Student: The target is a single-stranded DNA-binding protein from Streptomyces: MNDTLVTIVGNVATGVEYRETPAGGMARFRFAVTARRWDRERSAWADGHTSFYTVNAWRQLGANLAASVAVGEPLVVHGRLRVREEPADGRDGPRRTFVDIEAVAAGHDLTRGTAAFRRGGGKRQSEHLVTERRSEGSSPAPEPVPT

The starting antibody Fv is: VH: QVQLQESGAELVRPGASVKLSCKASGYSFTSRSINWVKQRPGQGLEWIGNINSSYGRTNYNQKFKDKATLTVDKSSNTAYIQLSSPTSEDSAVYYCTRDGFDITYWGQGTTLTVSA VL: DIQLTQSPALMSASPGEKVTMTCSASSSVNVVYWYQQKPRSSPKPWIYLASQLASGVPARFSGSGSGTSYSLTISSMEAEDAATYYCQQYKSRRATFGGGTKLELK

Predicted structure:
């Protein structure tokens, strides 16, 4: 209802952990988002700050992410932002801020490479060469973008 | 408990193809990628490549793309590295690894010796 | 591909000394890991995400850096810290390791 929805673009920073829970399958991984900014003094793009997020994904999305992505791969992730503040060691130590994304959708960032689509489903699917139509969208034109 | 059990030491002649294995346990094999890493005696670590255990998609270090072939067998939870036309330069310890949420899990390594 | 250069290649420290080693990337990277390796053992995860200590790593270790420049620091050298330390990065589906820094007890 009062969710903060965000879209983040970056790279998988750690391996995808996937496990079954009573609430369904769950995947999680760390995700690195590095800001790019125009440096006027140098007339060039430069890397700014890198932010780390924890991405959580449930059920079929979680399973598909675990099967599809590895460390270093470029993704676009759309989801619900959660911000928590907890003691780092579970004692009265300094409080730490943790930033989670509850993923609603995710995909490979095709500005950084190509991806092969495999049709999934609610149950086990064995798809041979079922025509891979552009239901996953067209390949984007290779236009220069700031990165 | 996550474990990566690698095959035993191998001694081969130059040119004789060799295949090393890495059997995974303690997690869902198809939910992770397996990396392979080379270390020559007294030298540093070289990333060879990785393979997605679910679909078999590979990424290779350019140095190794004509030397190494990575495969998986989902039915046995085993990843493989095959080295073509080995030379003395391929004598090394070969590690398999699996990236985790916070840590990377390492096998104990397989020593390959290529001798005339 | 991104090259990681670790400096120094070899260093010594006495017990209690502060130790700092560096890992420089040829271009900006998003993720840096550090590994500790002792002779006849596989590398052990040590620091992940540039600054987070792996489980069981002593608090005297720290990691910092961003972009192209990263470091591993030991606030007070202990004998058990003598090892080779490797940095690693992942970017664009590819990984590379630095050449390593061998740290010896003086």
């Amino acid at each position: 209802m009062n969710d903060t929805l965000v879209t983040i673009v970056g790279n998988v920073a750690t391996g995808v952990e996937y496990r079954e829970t009573p609430a369904g399958g769950m995947a999680r991984f760390r995700f690195a988002v590095t800001a790019r900014r125009w440096d006027r003094e140098r007339s060039a793009w430069a890397d700014g700050h890198t932010s780390f997020y924890t991405v959580n994904a449930w059920r079929q999305l979680g399973a598909n992410l675990a099967a599809s992505v590895a460390v270093g791969e470029p993704l676009v992730v759309h989801g619900r932002l959660r911000v928590r503040e907890e003691p780092a060691d579970g004692r009265d130590g300094p409080r730490r801020t943790f930033v989670d994304i509850e993923a609603v959708a995710a995909g490979h960032d095709l500005t950084r490479g190509t991806a092969a689509f495999r049709r999934g489903g609610g149950k086990r699917q064995s798809e041979h060469l079922v025509t891979e139509r552009r239901s996953e969208g067209s390949s984007p034109a290779p236009e220069p973008v700031p990165t | 408990q996550v474990q990566l059990q690698e095959s035993g030491a191998e001694l081969v002649r130059p040119g004789a193809s060799v295949k090393l294995s890495c059997k995974a346990s303690g997690y869902s094999f198809t939910s992770r990628s397996i990396n392979w890493v080379k270390q020559r005696p007294g030298q540093g670590l070289e990333w060879i490549g990785n393979i997605n255990s679910s679909y078999g998609r590979t990424n290779y270090n350019q140095k190794f793309k004509d030397k190494a072939t990575l495969t998986v067998d989902k039915s046995s939870n085993t990843a493989y590295i095959q080295l073509s036309s080995p030379t003395s330069e391929d004598s090394a310890v070969y590690y398999c690894t699996r990236d985790g949420f916070d840590i990377t899990y390492w096998g104990q390594g397989t020593t390959l010796t290529v001798s005339a | 591909d991104i090259q990681l250069t670790q400096s120094p290649a070899l260093m010594s420290a006495s017990p209690g000394e502060k130790v700092t080693m560096t890992c420089s990337a040829s271009s900006s990277v998003n993720v840096v890991y550090w590994y500790q390796q002792k002779p006849r053992s596989s590398p052990k995860p040590w620091i992940y995400l540039a600054s987070q200590l792996a489980s069981g790593v002593p608090a005297r270790f720290s990691g910092s850096g961003s972009g192209t420049s990263y470091s591993l620091t030991i606030s007070s050298m202990e004998a058990e810290d003598a090892a080779t330390y490797y940095c690693q990065q992942y970017k664009s589906r590819r990984a590379t390791f630095g050449g390593g820094t061998k740290l010896e007890l003086k």

Where do they meet?

Tutor: The site spans the target's strands and loop from Asn11 to Tyr18, neighboring strands bearing Arg30 and Phe52, and the stretch from Ala66 to Pro74. H: and L: mark the antibody's heavy and light chains, each numbered sequentially; unprefixed residues are the target's. All structures and binding effects here are computed, not measured, and may be mistaken. We compare each variant with the reference, the best design so far.

Student: In CDR-H1, H:Arg32 lies against Val16 and Glu17 and hydrogen-bonds to the Val16 backbone. What does H:R32N do?

Tutor: It is expected to enhance affinity, and becomes the reference. The pose shifts, leaving the asparagine in light contact with Gly15, Val16 and Ala66. A short polar side chain may fit this spot more easily, though such faint contacts don't explain the gain.

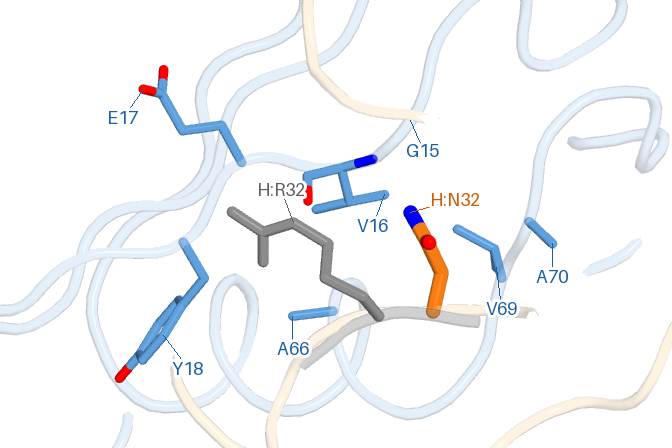
H:R32N near Gly15, Val16, Glu17 and Ala66, with the old side chain gray, the new one orange and target residues blue. Each close-up shows one of several predicted models, with close polar atoms joined by dashes; only those that persist from model to model count as bonds in the text.

Student: H:Ser31 grazes Val16 and Ala66, while H:Ser54 rests on Ala67. How about H:S31Y/H:S54I?

Tutor: The pair is predicted to be tolerated, and the reference stands. In a shifted pose, the tyrosine finds no stable partner and the isoleucine still rests on Ala67, so the added bulk seems to go unused.

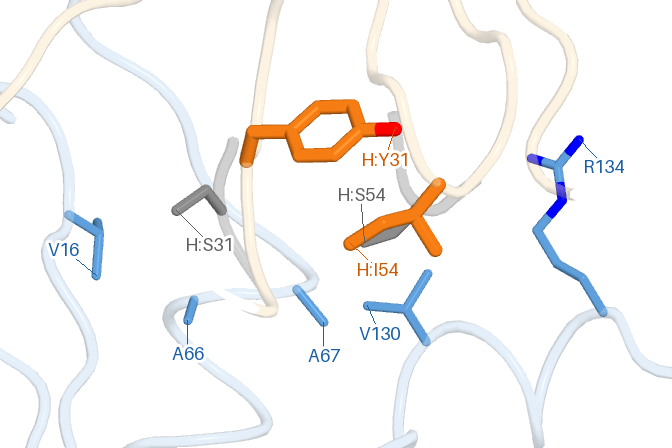
H:S31Y/H:S54I with Val16, Ala66 and Ala67.

Student: In CDR-L1, L:Ser28 hydrogen-bonds to Asp47, and L:Asn30 to Thr34. What happens with L:S28R/L:N30D?

Tutor: Predicted affinity hardly moves, so neither is kept. The arginine forms a salt bridge with Asp47, and the aspartate hydrogen-bonds to both Asn11 and Thr34. These bonds may only repay the cost of pulling charged groups away from water.

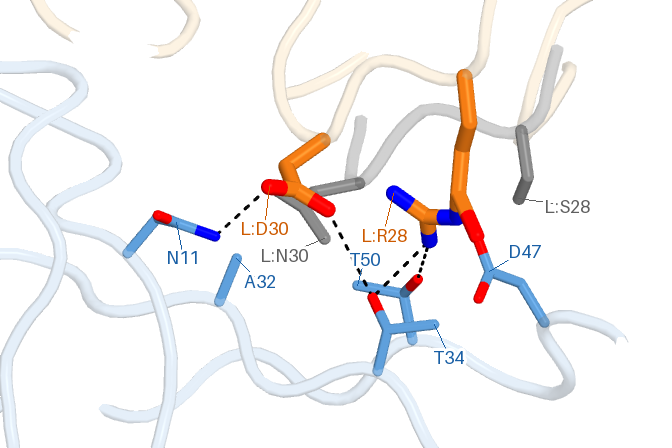
L:S28R/L:N30D with Asn11, Thr34 and Asp47.

Student: And H:S28G/H:D99S? H:Ser28 brushes Tyr18, and H:Asp99 in CDR-H3 sits against Val71.

Tutor: This is computed to be neutral and is set aside. The pose moves, the glycine has no lasting contact, and the serine just reaches Gly15 and Val71. Neither original side chain appears essential.

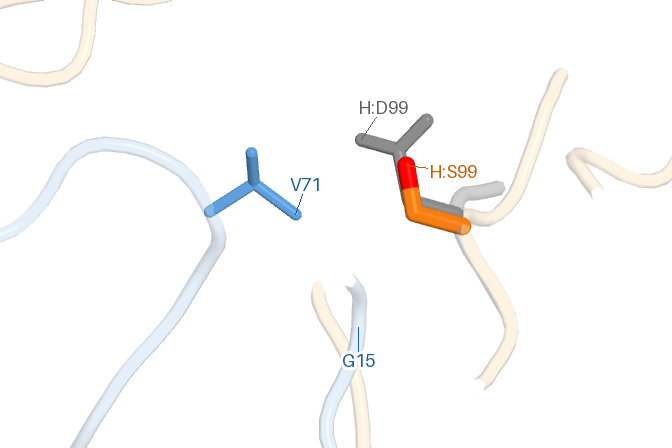
H:D99S with Gly15 and Val71.

Student: In CDR-H2, H:Asn52 now skims Ala67 and Ser68. H:Arg57 hydrogen-bonds to the Ser68 backbone and forms a salt bridge with Glu73. What about H:N52D/H:R57Y?

Tutor: That variant is predicted to bind worse and is dropped. The aspartate only grazes Ala67, while the tyrosine gives up both arginine interactions and lies against Ala141. In the altered pose, L:Arg93 pairs with Glu73 and H:Asn59 bonds to Ser138. Losing the arginine could be costly, as could placing a negative charge near backbone carbonyls; the pair doesn't separate these.

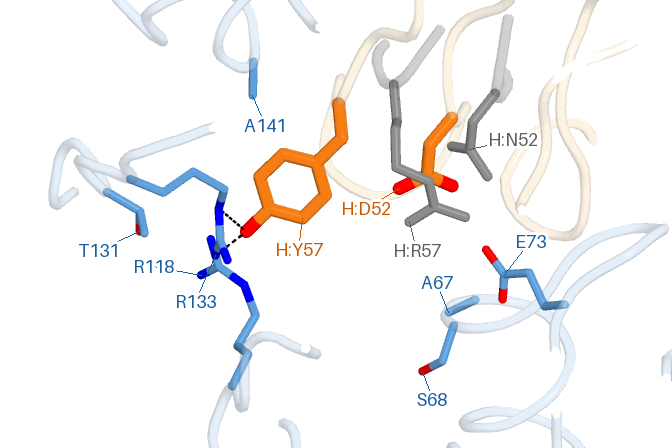
H:N52D/H:R57Y with Ala67, Ser68, Glu73 and Ala141.

Student: L:Val31 contacts Phe52, and L:Tyr90 in CDR-L3 contacts Val71. How does L:V31I/L:Y90F fare?

Tutor: It is computed to be favorable, and both substitutions enter the reference. As the pose adjusts, the isoleucine nestles against Asn11, Ala13 and Ala32, and the phenylalanine stays on Val71. L:Gln52 gains a hydrogen bond to Arg30, and L:Ser92 a backbone bond to Glu73. An extra carbon and one less hydroxyl plausibly suit these largely nonpolar surfaces, but neither change can be credited alone.

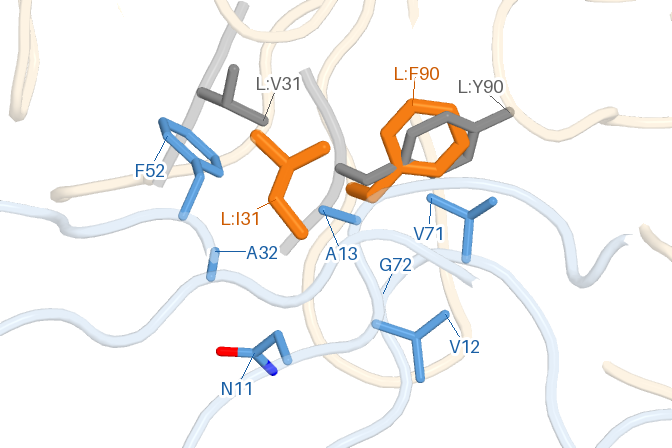
L:V31I/L:Y90F with Asn11, Ala13, Ala32, Phe52 and Val71.

Student: H:Tyr55 lies on Ala67 and Arg118, and L:Tyr33 hydrogen-bonds to the Ala13 backbone. What follows from H:Y55H/L:Y33T?

Tutor: The combination is expected to reduce affinity, so both tyrosines stay. The histidine only skims Ala67, Ser68 and Arg118, and the threonine has no consistent contact. H:Ser31 leaves Tyr18, and the bonds from H:Arg57 to Ser68 and from L:Ser92 to Gly72 disappear. Loosening several places at once may be the problem.

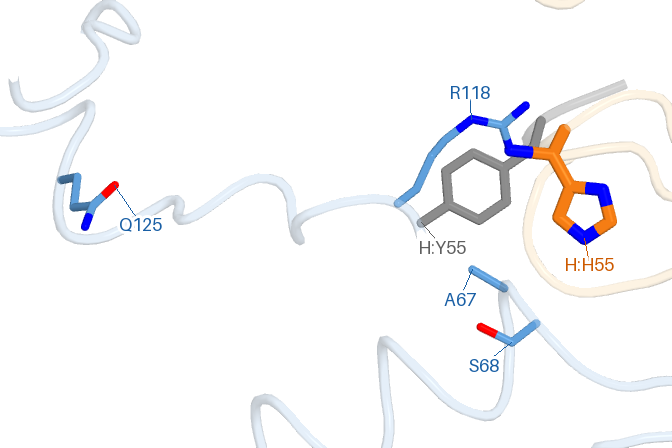
H:Y55H with Ala67, Ser68 and Arg118.

Student: H:Ser33 is just within reach of Ala70. What does H:S33A change?

Tutor: It is predicted to be tolerated, without displacing the reference. The alanine meets Ala70 just as lightly. H:Asn32 settles against Gly15 and Val16, while H:Ser31 loses Tyr18. The serine hydroxyl apparently contributes little.

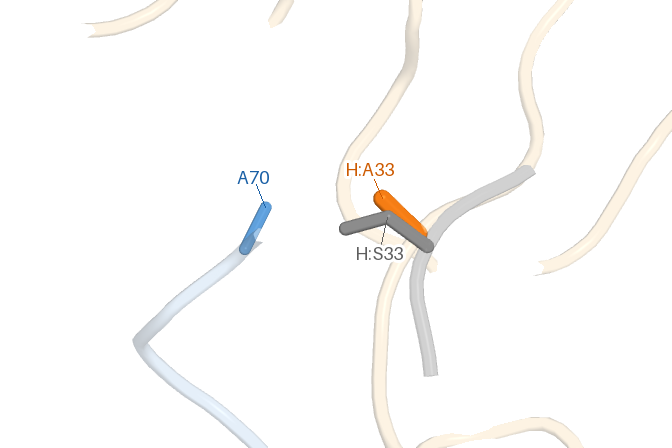
H:S33A with Ala70.

Student: Consider H:Y55T/L:S92D. H:Tyr55 covers Ala67 and Arg118, and L:Ser92 makes backbone-to-backbone hydrogen bonds with Gly72 and Glu73.

Tutor: No real change in affinity is expected, and the reference holds. The threonine makes only glancing contact with Ala67 and Arg118, and H:Arg57 loses its Ser68 bond. The aspartate keeps both backbone bonds, which need no particular side chain. The ring at H:55 looks dispensable, unless the aspartate compensates for it.

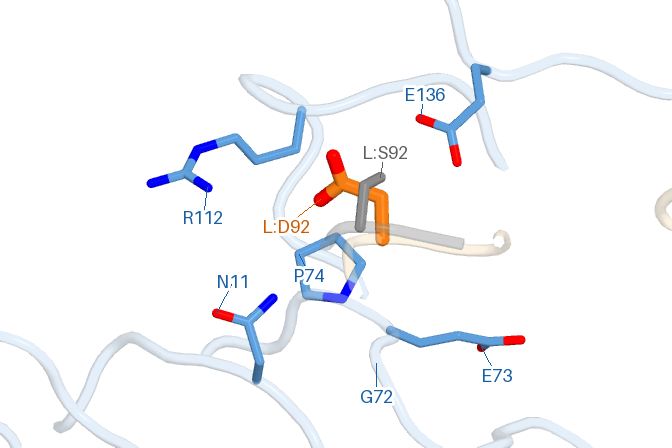
L:S92D with Gly72, Glu73 and Pro74.

Student: Then what about L:S92D alone, replacing that same backbone-bonded serine?

Tutor: It too is computed to be neutral and is left out. Here the aspartate merely brushes Gly72, without the backbone bonds, and H:Arg57 again lets go of Ser68. Compensation therefore seems unlikely, and these bonds appear to matter little.

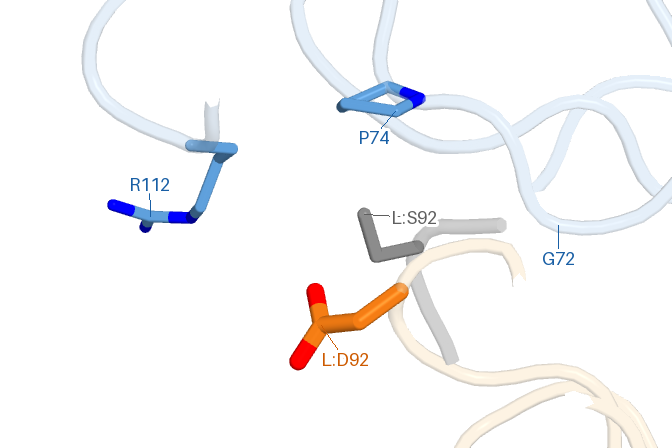
L:S92D with Gly72 and Pro74.

Student: In the current reference, H:Asn52 hydrogen-bonds to the Ala67 backbone, and L:Arg93 leans on Glu73. What is the effect of H:N52L/L:R93G?

Tutor: It is predicted to be advantageous, and both are carried forward. The leucine presses against Ser68, while H:Ser54 takes over bonding to the Ala67 backbone. The glycine sits loosely by Val71, Gly72 and Glu73, and L:Ser92 loses its bond to Glu73. The leucine may add packing while its neighbor satisfies the backbone, or removing a long arginine may ease the fit. Their shares are unresolved.

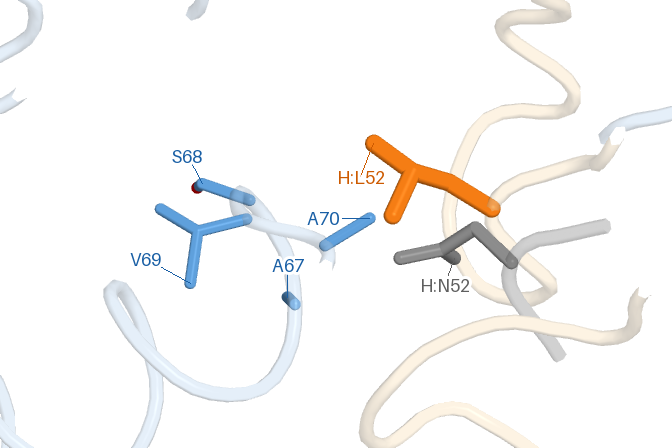
H:N52L with Ala67, Ser68, Val69 and Ala70.

Student: So H:Ser54 now both touches Ala67 and bonds to its backbone. How does H:S54D compare?

Tutor: Binding is predicted to be about the same, so serine remains. The aspartate still touches Ala67 but trades the hydrogen bond for a salt bridge with Arg118. The pose shifts, H:Tyr55 comes off Ala67, and H:Arg57 loses its Ser68 bond. Gains and losses probably cancel.

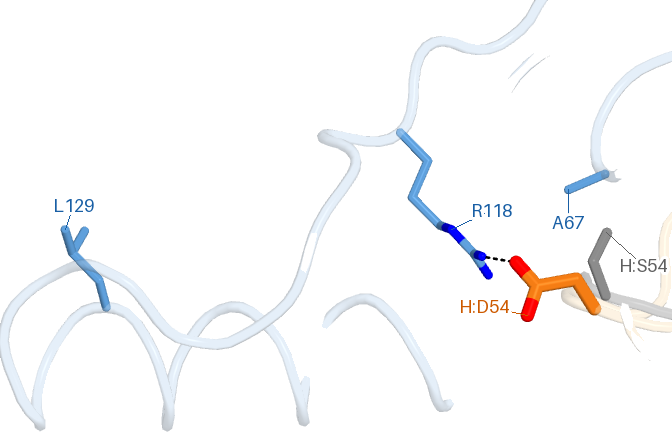
H:S54D with Ala67 and Arg118.

Student: What about L:S28P, at the serine that hydrogen-bonds to Asp47?

Tutor: Proline is predicted to be tolerated but isn't adopted. It cannot donate that bond and only grazes Asp47. Together with the earlier arginine, this suggests that pairing with Asp47 counts for little.

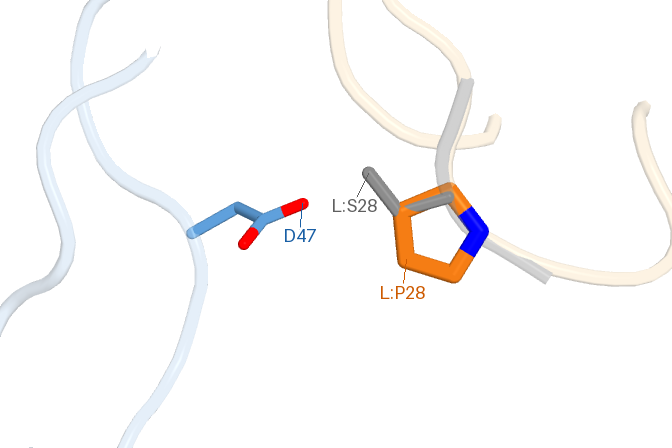
L:S28P with Asp47.

Student: H:Asn50 lightly contacts Ala70, and L:Phe90 sits on Val71. What comes of H:N50R/L:F90R?

Tutor: The computed effect is negligible, leaving the reference unchanged. In a shifted pose, H:Arg50 lies along Ala70 and forms a salt bridge with Glu73, while L:Arg90 keeps contact with Val71. H:Phe101 gains a backbone bond to Thr14, and L:Ile31 contacts Ala32. Arginine's hydrocarbon stem may stand in for the ring, or the new contacts may offset its loss.

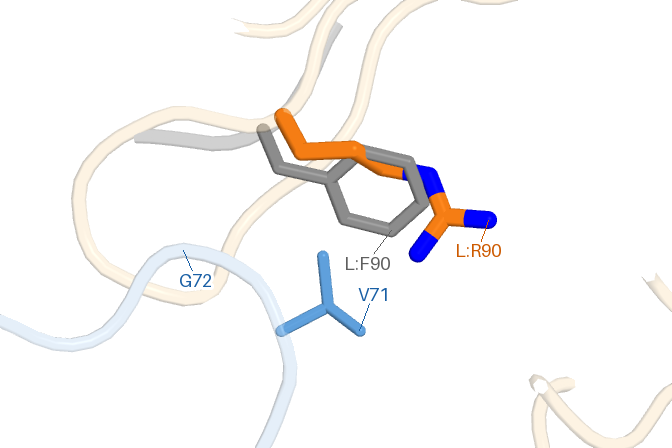
L:F90R with Val71 and Gly72.

Student: And L:Y33R, replacing the tyrosine bonded to the Ala13 backbone?

Tutor: Affinity is expected to stay much the same, and tyrosine is retained. The arginine skims Ala13, Thr14, Gly15 and Val71 without that bond, and L:Leu49 slips off Thr14. The bond thus seems optional, so its loss alone hardly explains the predicted harm from H:Y55H/L:Y33T. Arginine may fill space that threonine leaves empty.

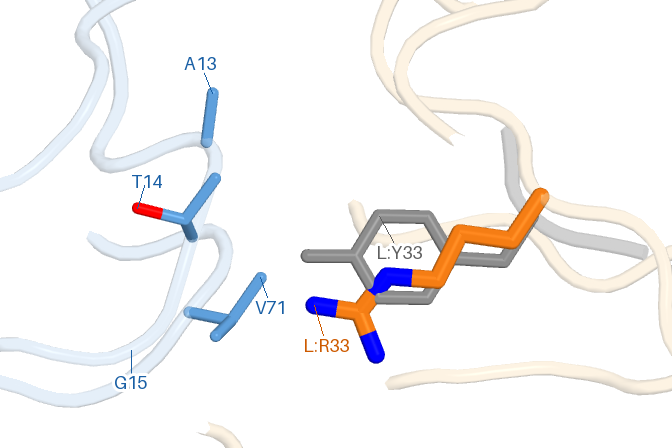
L:Y33R with Ala13, Thr14, Gly15 and Val71.

Student: Which design comes out best overall?

Tutor: The one combining H:R32N/H:N52L/L:V31I/L:Y90F/L:R93G. It is predicted to bind far better than the start, with a confidently modelled interface. Its sequence is: VH: QVQLQESGAELVRPGASVKLSCKASGYSFTSNSINWVKQRPGQGLEWIGNILSSYGRTNYNQKFKDKATLTVDKSSNTAYIQLSSPTSEDSAVYYCTRDGFDITYWGQGTTLTVSA VL: DIQLTQSPALMSASPGEKVTMTCSASSSVNIVYWYQQKPRSSPKPWIYLASQLASGVPARFSGSGSGTSYSLTISSMEAEDAATYYCQQFKSGRATFGGGTKLELK

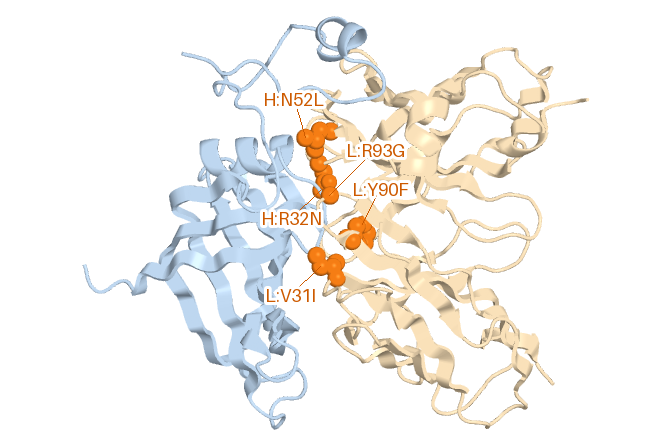
The whole final complex, with the target pale blue, the binder pale orange and side chains that differ from the start as orange spheres.

Student: What does this target want from a binder?

Tutor: The predictions favor snug nonpolar packing surrounded by hydrogen bonds to the target's backbone. H:Phe101 lies on Arg28, Phe29, Arg30 and Thr54, L:Leu49 covers Ala13, Thr14, Arg30 and Phe52, and H:Gly100 bonds to Gly15 through its backbone. None of these is varied, so their importance is inferred from the structure.

At H:32, the predictions prefer a compact asparagine, which in the final model bonds to the Val16 and Ala66 backbones. They also favor, each as a pair, L:Ile31 by Asn11 and Ala13 with L:Phe90 on Val71, and H:Leu52 on Ser68 with glycine at L:93. Arginine also serves at L:90 when accompanied by H:Arg50.

Added salt bridges to Asp47, Glu73 or Arg118 bring no predicted net gain in these variants. The changes to avoid are those computed to be unfavorable: aspartate at H:52 combined with losing H:Arg57, and shrinking H:Tyr55 and L:Tyr33 together.